# Reshaping a minibinder around a target tyrosine

One tyrosine on the target, a DUF3298 domain-containing protein from Clostridia, sits where a loop and two helices of an 82-residue minibinder meet.

Target sequence: MRTYQMNGKPEILEFTNYERMDEEKLFSNVYERLKENSDISIGEKQTGPSEDFYECTFSGSPFILFFDIDYGPSVYAESPEVMQELIHYFELPTNI

Starting binder: NNLSPEEIDEVLEEIAMEFGVKLEVARETYSEVAERLPGIKDSEKLLEIAVEVIQEIKYYRRMGGSKSHEEILEEVLAKYRQ

Predicted starting complex, target first:
Amino acid sequence: MRTYQMNGKPEILEFTNYERMDEEKLFSNVYERLKENSDISIGEKQTGPSEDFYECTFSGSPFILFFDIDYGPSVYAESPEVMQELIHYFELPTNI
Amino acid sequence: NNLSPEEIDEVLEEIAMEFGVKLEVARETYSEVAERLPGIKDSEKLLEIAVEVIQEIKYYRRMGGSKSHEEILEEVLAKYRQ
Repeated sequence: MRTYQMNGKPEILEFTNYERMDEEKLFSNVYERLKENSDISIGEKQTGPSEDFYECTFSGSPFILFFDIDYGPSVYAESPEVMQELIHYFELPTNI
Repeated sequence: NNLSPEEIDEVLEEIAMEFGVKLEVARETYSEVAERLPGIKDSEKLLEIAVEVIQEIKYYRRMGGSKSHEEILEEVLAKYRQ
């Protein structure tokens, strides 16, 4: 799954959509990919003014998963170490 | 020097794919930028500015900021009116 860090904002991870999926499907793929990792926890869905978000952990370290119907999924991670773990994880092939 | 309307739309499709946003969001952003910067004739420059607007809106929506779409748009565009 292709990702990039937002220009000038390394705490934000974005997802490309070269397969031209609907934003909801793109998010579903990101969500399921995170769910496949036993070291990742995904909290309950919360609804903000413009987006849904989920409080998550990677090996106990926090990150936030966002979904915006217009702007797609993204991740916020304050810790550079958590960000690099997530980037590495998304680079791995899907196990099936 | 300038892209045709069809070429502009092809780049907007690529922007939507690269940044994971709806195509209609990319199109609307480009139109807003072009309308508000009539002194810029270079469509490739206008497309670059549209990408910058998209990224700033995404950031503020993620960070829970109080700035409106209009405020973010005008803050980005102010740099190009000097």

That residue is Tyr71, and its acidic neighbors are Asp68 and Asp70. All structures and binding changes here come from computation, with no experimental check. Each binder mutant is compared with the parent sequence, the best design so far.

## Met17→Glu + Lys58→Arg

Met17 in helix 1 rests against the target's Asn17, Tyr18 and Arg20; Lys58 in helix 3 meets its Glu14 and Tyr71. The mutant outperforms in silico and becomes the parent sequence. Glu17 forms a salt bridge with target Arg20, while Arg58 adds hydrogen bonds to the target's Tyr4 and Tyr71 backbone. Either could contribute.

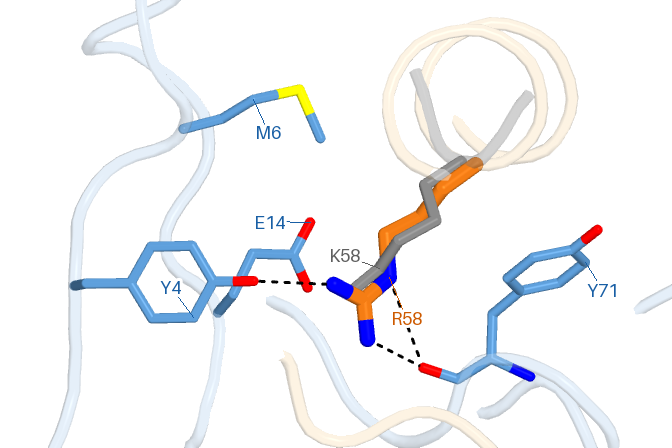
Lys58→Arg, with the old side chain gray, the new one orange, and target Tyr4, Met6, Glu14 and Tyr71 blue. Here and below, any dashes link polar atoms that lie close in one sampled model; only those that persist from model to model count as bonds in the text.

## Glu18→Lys

Glu18 in helix 1 only grazes target Tyr4, Thr16 and Tyr18. Reversing its charge leaves predicted binding about the same, so glutamate stays. Lysine is equally peripheral, probably explaining the indifference.

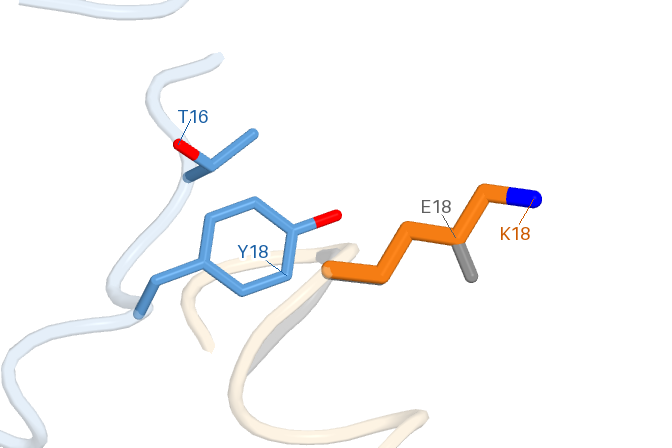
Glu18→Lys beside target Thr16 and Tyr18.

## Glu17→Gln + Tyr59→Lys

Glu17 pairs with target Arg20. Tyr59 in helix 3 lies against target Met6, Lys9 and Ile12 and hydrogen-bonds to Glu11. Together, the mutations are predicted to weaken binding greatly. No reliable complex emerges to show which is responsible.

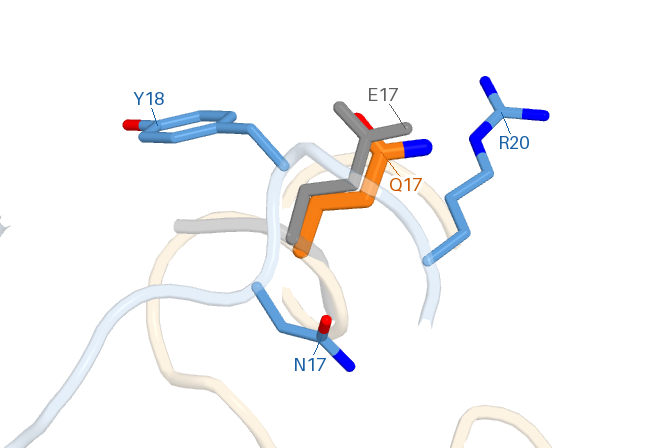
Glu17→Gln with target Asn17, Tyr18 and Arg20.

## Tyr59→Lys

Here only the ring covering target Met6, Lys9 and Ile12 is replaced. The mutant falls far behind in the prediction, so this mutation could account for the previous result. Lysine loses target Ile12 and Glu11, and probably covers the nonpolar patch poorly while bringing like charge near Lys9.

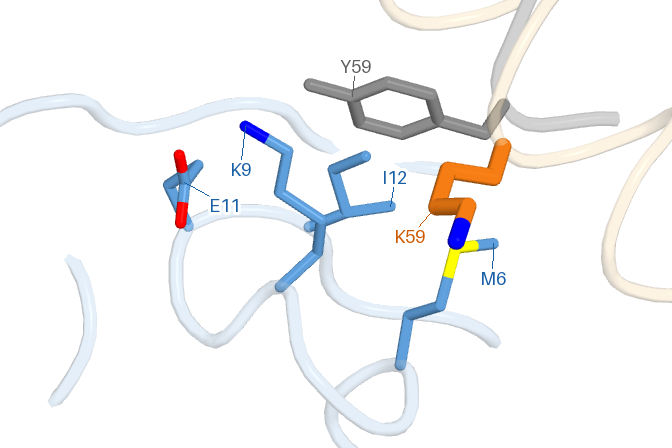
Tyr59→Lys with target Met6, Lys9, Glu11 and Ile12.

## Glu13→Met + Lys22→Tyr

Glu13 in helix 1 pairs with target Arg20, and the loop residue Lys22 holds target Asp70 through both charge and backbone. Replacing them is expected to hurt. Both salt bridges and the backbone bond to Asp70 disappear, plausibly explaining the decline, although Tyr22 leans on target Glu23.

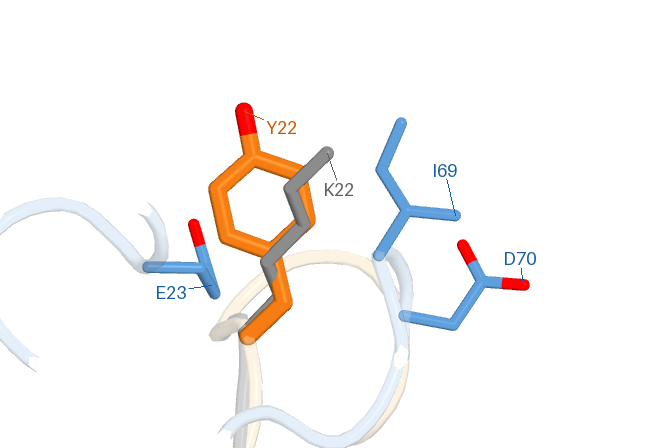
Lys22→Tyr near target Glu23, Ile69 and Asp70.

## Val25→Ile + Tyr59→Trp

Val25 in helix 2 touches target Asp70 and Tyr71, while Tyr59 covers the target's Met6 patch. The prediction is essentially level, and neither mutation is kept. Both larger residues preserve the packing. Tryptophan loses the hydrogen bond to target Glu11, suggesting that the ring matters more than the hydroxyl.

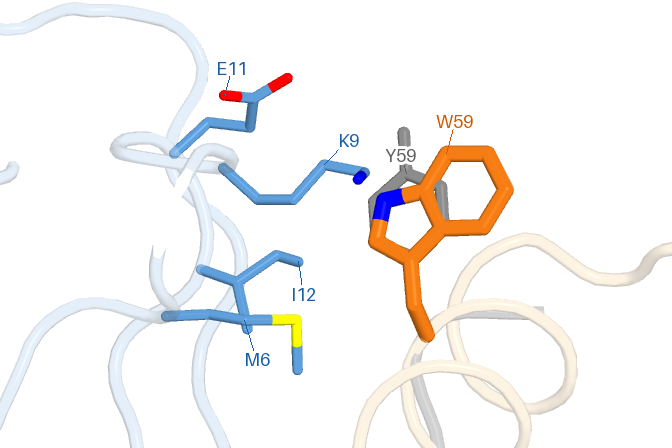
Tyr59→Trp with target Met6, Lys9, Glu11 and Ile12.

## Gly20→Leu + Arg58→Met

Gly20, in the loop, brushes target residues including Phe15 and Leu26; Arg58 engages target Tyr4, Glu14 and Tyr71. This mutant underperforms severely in silico and cannot be placed with confidence. Leucine may crowd the loop, and methionine lacks arginine's charge and hydrogen-bond donors.

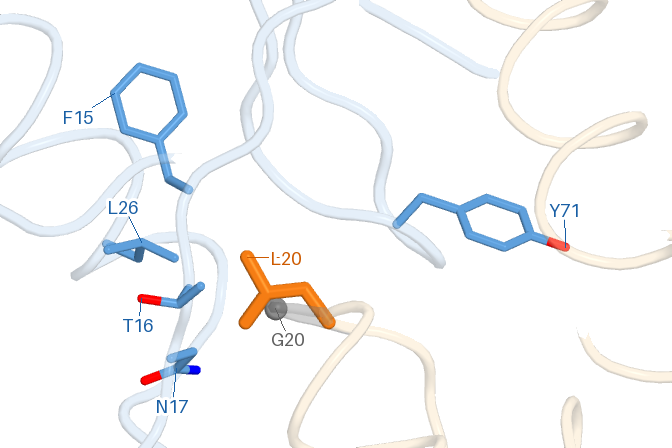
Gly20→Leu among target Phe15, Thr16, Asn17, Leu26 and Tyr71.

## Glu56→Lys + Tyr59→Gln

Glu56 in helix 3 forms a salt bridge with target Lys9, which Tyr59 also touches. The pair is expected to hurt considerably. The modelled arrangement is uncertain, but charge repulsion and loss of the ring are both plausible causes.

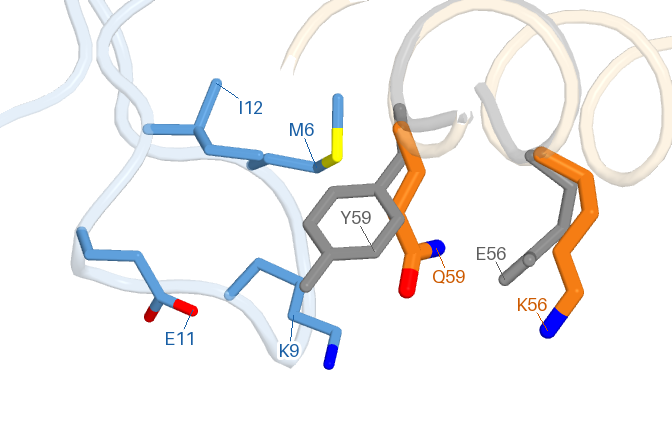
Glu56→Lys + Tyr59→Gln near target Met6, Lys9, Glu11 and Ile12.

## Arg58→Lys

Arg58 reaches target Tyr4, Met6, Glu14 and Tyr71. Restoring the original lysine is predicted to weaken binding. The Glu14 salt bridge survives, but the Met6 contact and the bond to Tyr71's backbone go. This isolates a benefit of arginine, probably from its broad, hydrogen-bonding tip.

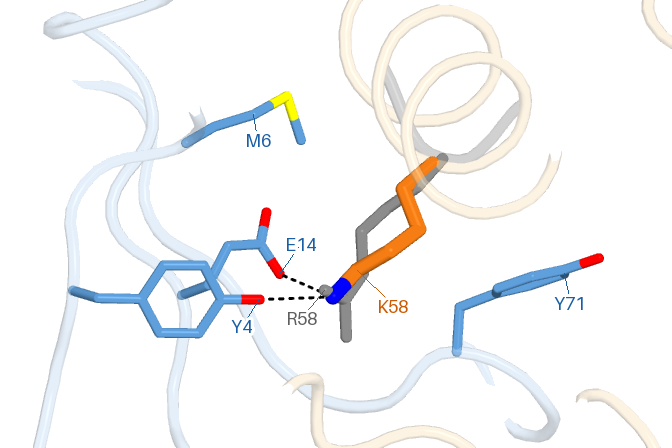
Arg58→Lys with target Tyr4, Met6, Glu14 and Tyr71.

## Val21→Glu + Met63→Arg

Val21 in the loop sits against target Tyr71, and Met63 in helix 3 against target Tyr76. In the prediction, the mutant comes out far behind, with no trustworthy placement. Charged groups are costly to remove from water, which may make them poor substitutes at these nonpolar contacts.

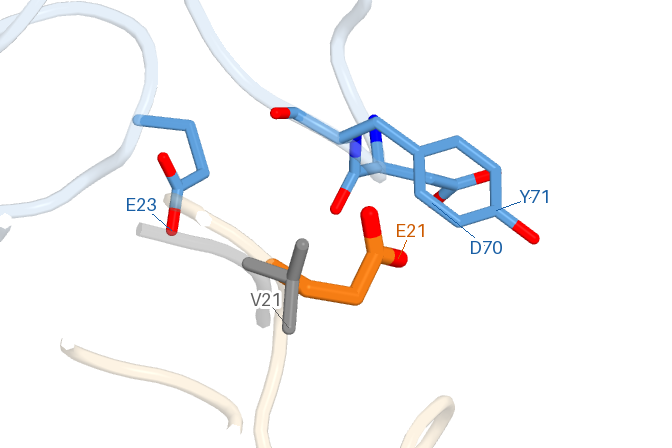
Val21→Glu, laid onto the parent sequence's pose, with target Glu23, Asp70 and Tyr71.

## Glu17→Ala

Glu17 pairs with target Arg20 and shares a backbone hydrogen bond with target Asn17. Trimming it makes little predicted difference, and the parent sequence stands. Alanine keeps the backbone bond without the salt bridge, suggesting that the bridge is dispensable.

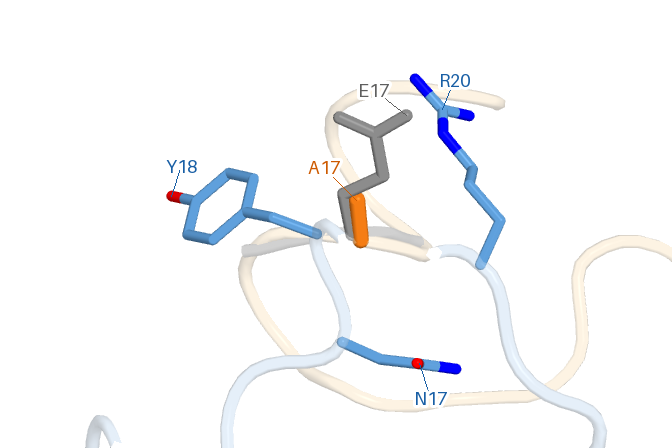
Glu17→Ala beside target Asn17, Tyr18 and Arg20.

## Glu18→Gly + Arg61→Asp

Glu18 lies at the interface's edge, whereas Arg61 in helix 3 touches target Ser50 and Tyr71 and pairs with Asp68. Binding is predicted to weaken sharply, and the geometry is unresolved. Aspartate could repel Asp68, while glycine could loosen helix 1.

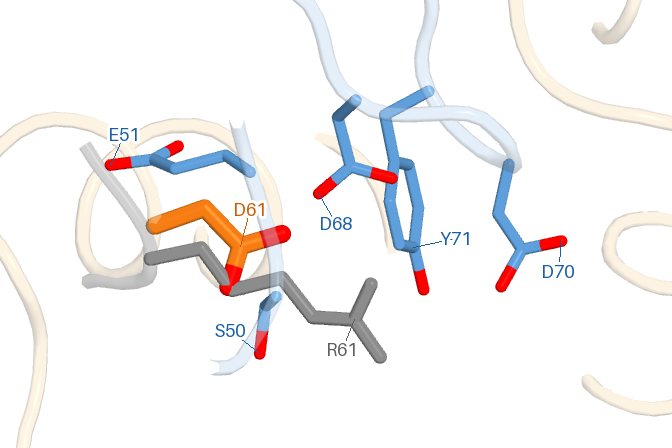
Arg61→Asp, laid onto the parent sequence's pose, near target Ser50, Asp68 and Tyr71.

## Ile54→Phe + Arg61→Lys

Both helix 3 residues contact target Tyr71, with Arg61 also bridging to target Asp68. The mutant comes out far ahead in the prediction and becomes the parent sequence. Lys61 retains those partners but loses target Ser50, and Phe54 only skims Tyr71. These contacts do not explain the gain, and neither mutation can be credited alone.

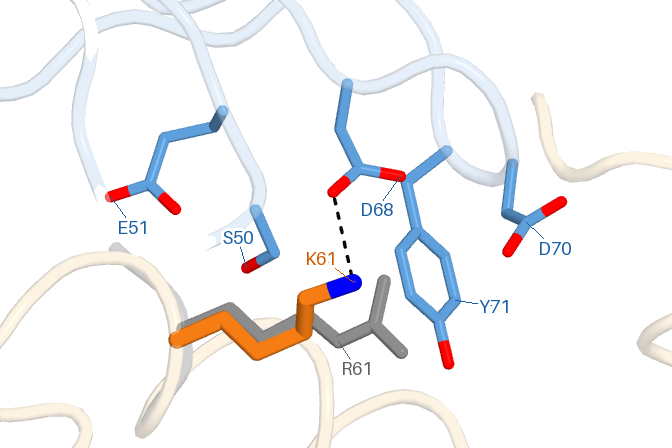
Arg61→Lys near target Ser50, Asp68 and Tyr71.

## Glu17→Lys

Glu17 contacts target Asn17, Tyr18 and Arg20. The charge reversal is roughly neutral in silico and is not adopted. Lysine loses the salt bridge but preserves the packing and backbone bond, again suggesting that charge matters little here.

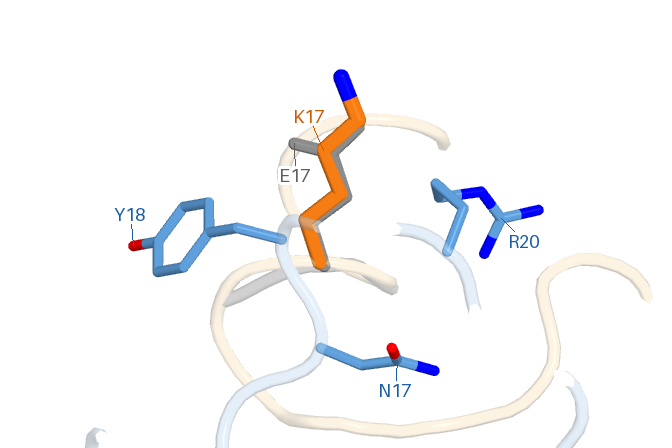
Glu17→Lys with target Asn17, Tyr18 and Arg20.

## Glu56→Tyr + Tyr59→Gly

Glu56 and Tyr59 together engage the target patch around Lys9. Their replacement underperforms by a wide margin in silico, yielding no dependable structure. A ring at position 56 apparently cannot offset the lost charge and the missing ring at 59; glycine may also destabilize the helix.

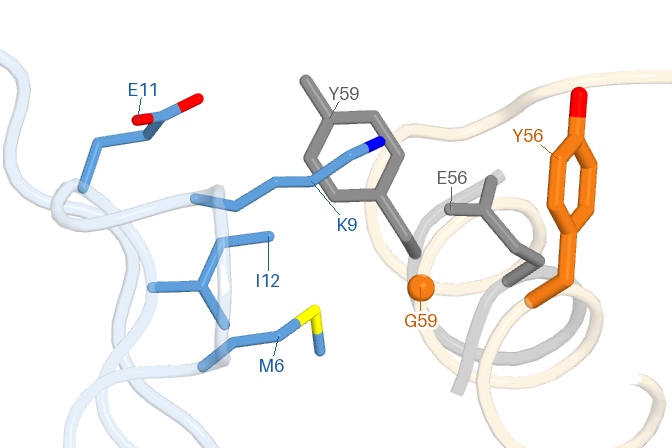
Glu56→Tyr + Tyr59→Gly near target Met6, Lys9, Glu11 and Ile12.

## Glu17→Ser + Lys22→Tyr

Glu17 and Lys22 form salt bridges with target Arg20 and Asp70, respectively. The mutant comes out behind in the prediction. Ser17 hydrogen-bonds to Arg20, and Tyr22 keeps the backbone bonds but lacks the charge. Given position 17's tolerance, losing Lys22 is the likelier cause.

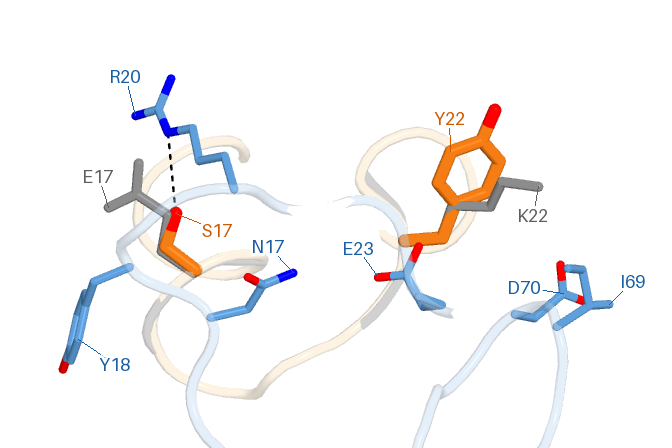
Glu17→Ser + Lys22→Tyr with target Asn17, Arg20, Glu23 and Asp70.

## Arg62→Ile

Arg62 in helix 3 lies against target Phe66 and hydrogen-bonds to Ser74. Isoleucine is predicted to strengthen binding and joins the parent sequence. It gives up the hydrogen bond and nestles against target Ile12, Phe66 and Ser74, a largely nonpolar surface that probably suits it better.

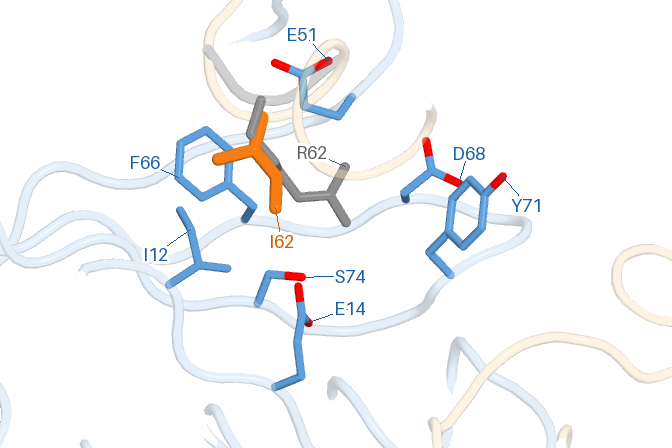
Arg62→Ile among target Ile12, Phe66 and Ser74.

## Glu18→Gln + Arg58→Lys

Glu18 scarcely reaches the target, while Arg58 ties together its Tyr4, Glu14 and Tyr71. The combination is expected to hurt and is dropped. Gln18 remains peripheral; Lys58 gains bonds to target Pro73 and Ser74 but loses Tyr4. The earlier single mutant points to position 58 as the likely cause.

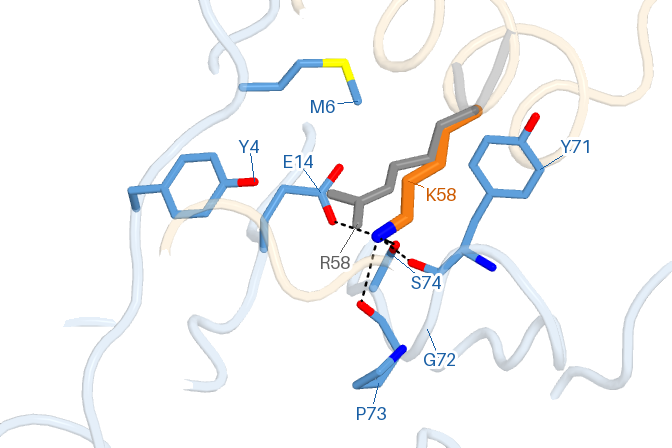
Arg58→Lys with target Tyr4, Glu14, Tyr71, Pro73 and Ser74.

## Met17→Glu + Ile54→Phe + Lys58→Arg + Arg61→Lys + Arg62→Ile

The best design overall carries these five mutations. It far outperforms the starting binder in silico, with a confidently modelled interface.

Final binder: NNLSPEEIDEVLEEIAEEFGVKLEVARETYSEVAERLPGIKDSEKLLEIAVEVFQEIRYYKIMGGSKSHEEILEEVLAKYRQ

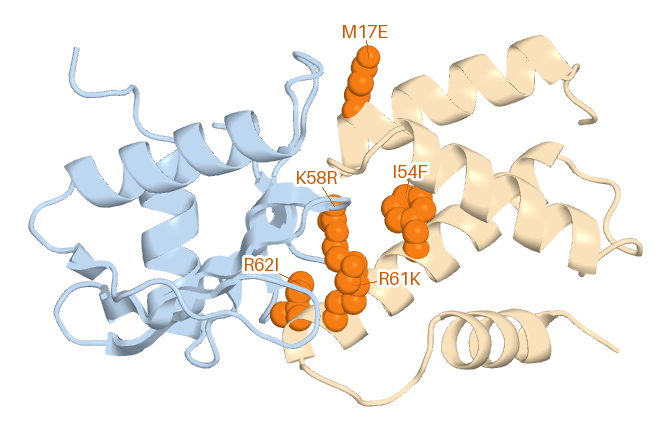
The final complex, with the target pale blue, the binder pale orange and side chains that differ from the start as orange spheres.

## What this target wants from a binder

The predictions favor an interface carried largely by helix 3: arginine at 58 to reach target Tyr4, Glu14 and Tyr71, an aromatic ring at 59 over target Met6 and Ile12, and nonpolar isoleucine at 62 against target Phe66. They also favor Phe54 with Lys61, supported only as a pair, and probably Lys22 opposite target Asp70. Binder positions 17 and 18 tolerate either charge.

The clearest thing to avoid is lysine at 59, followed by lysine at 58. Paired mutations also caution, less conclusively, against bulk at 20, charge at 21 or 63, an acid at 61, and removing the acid at 56.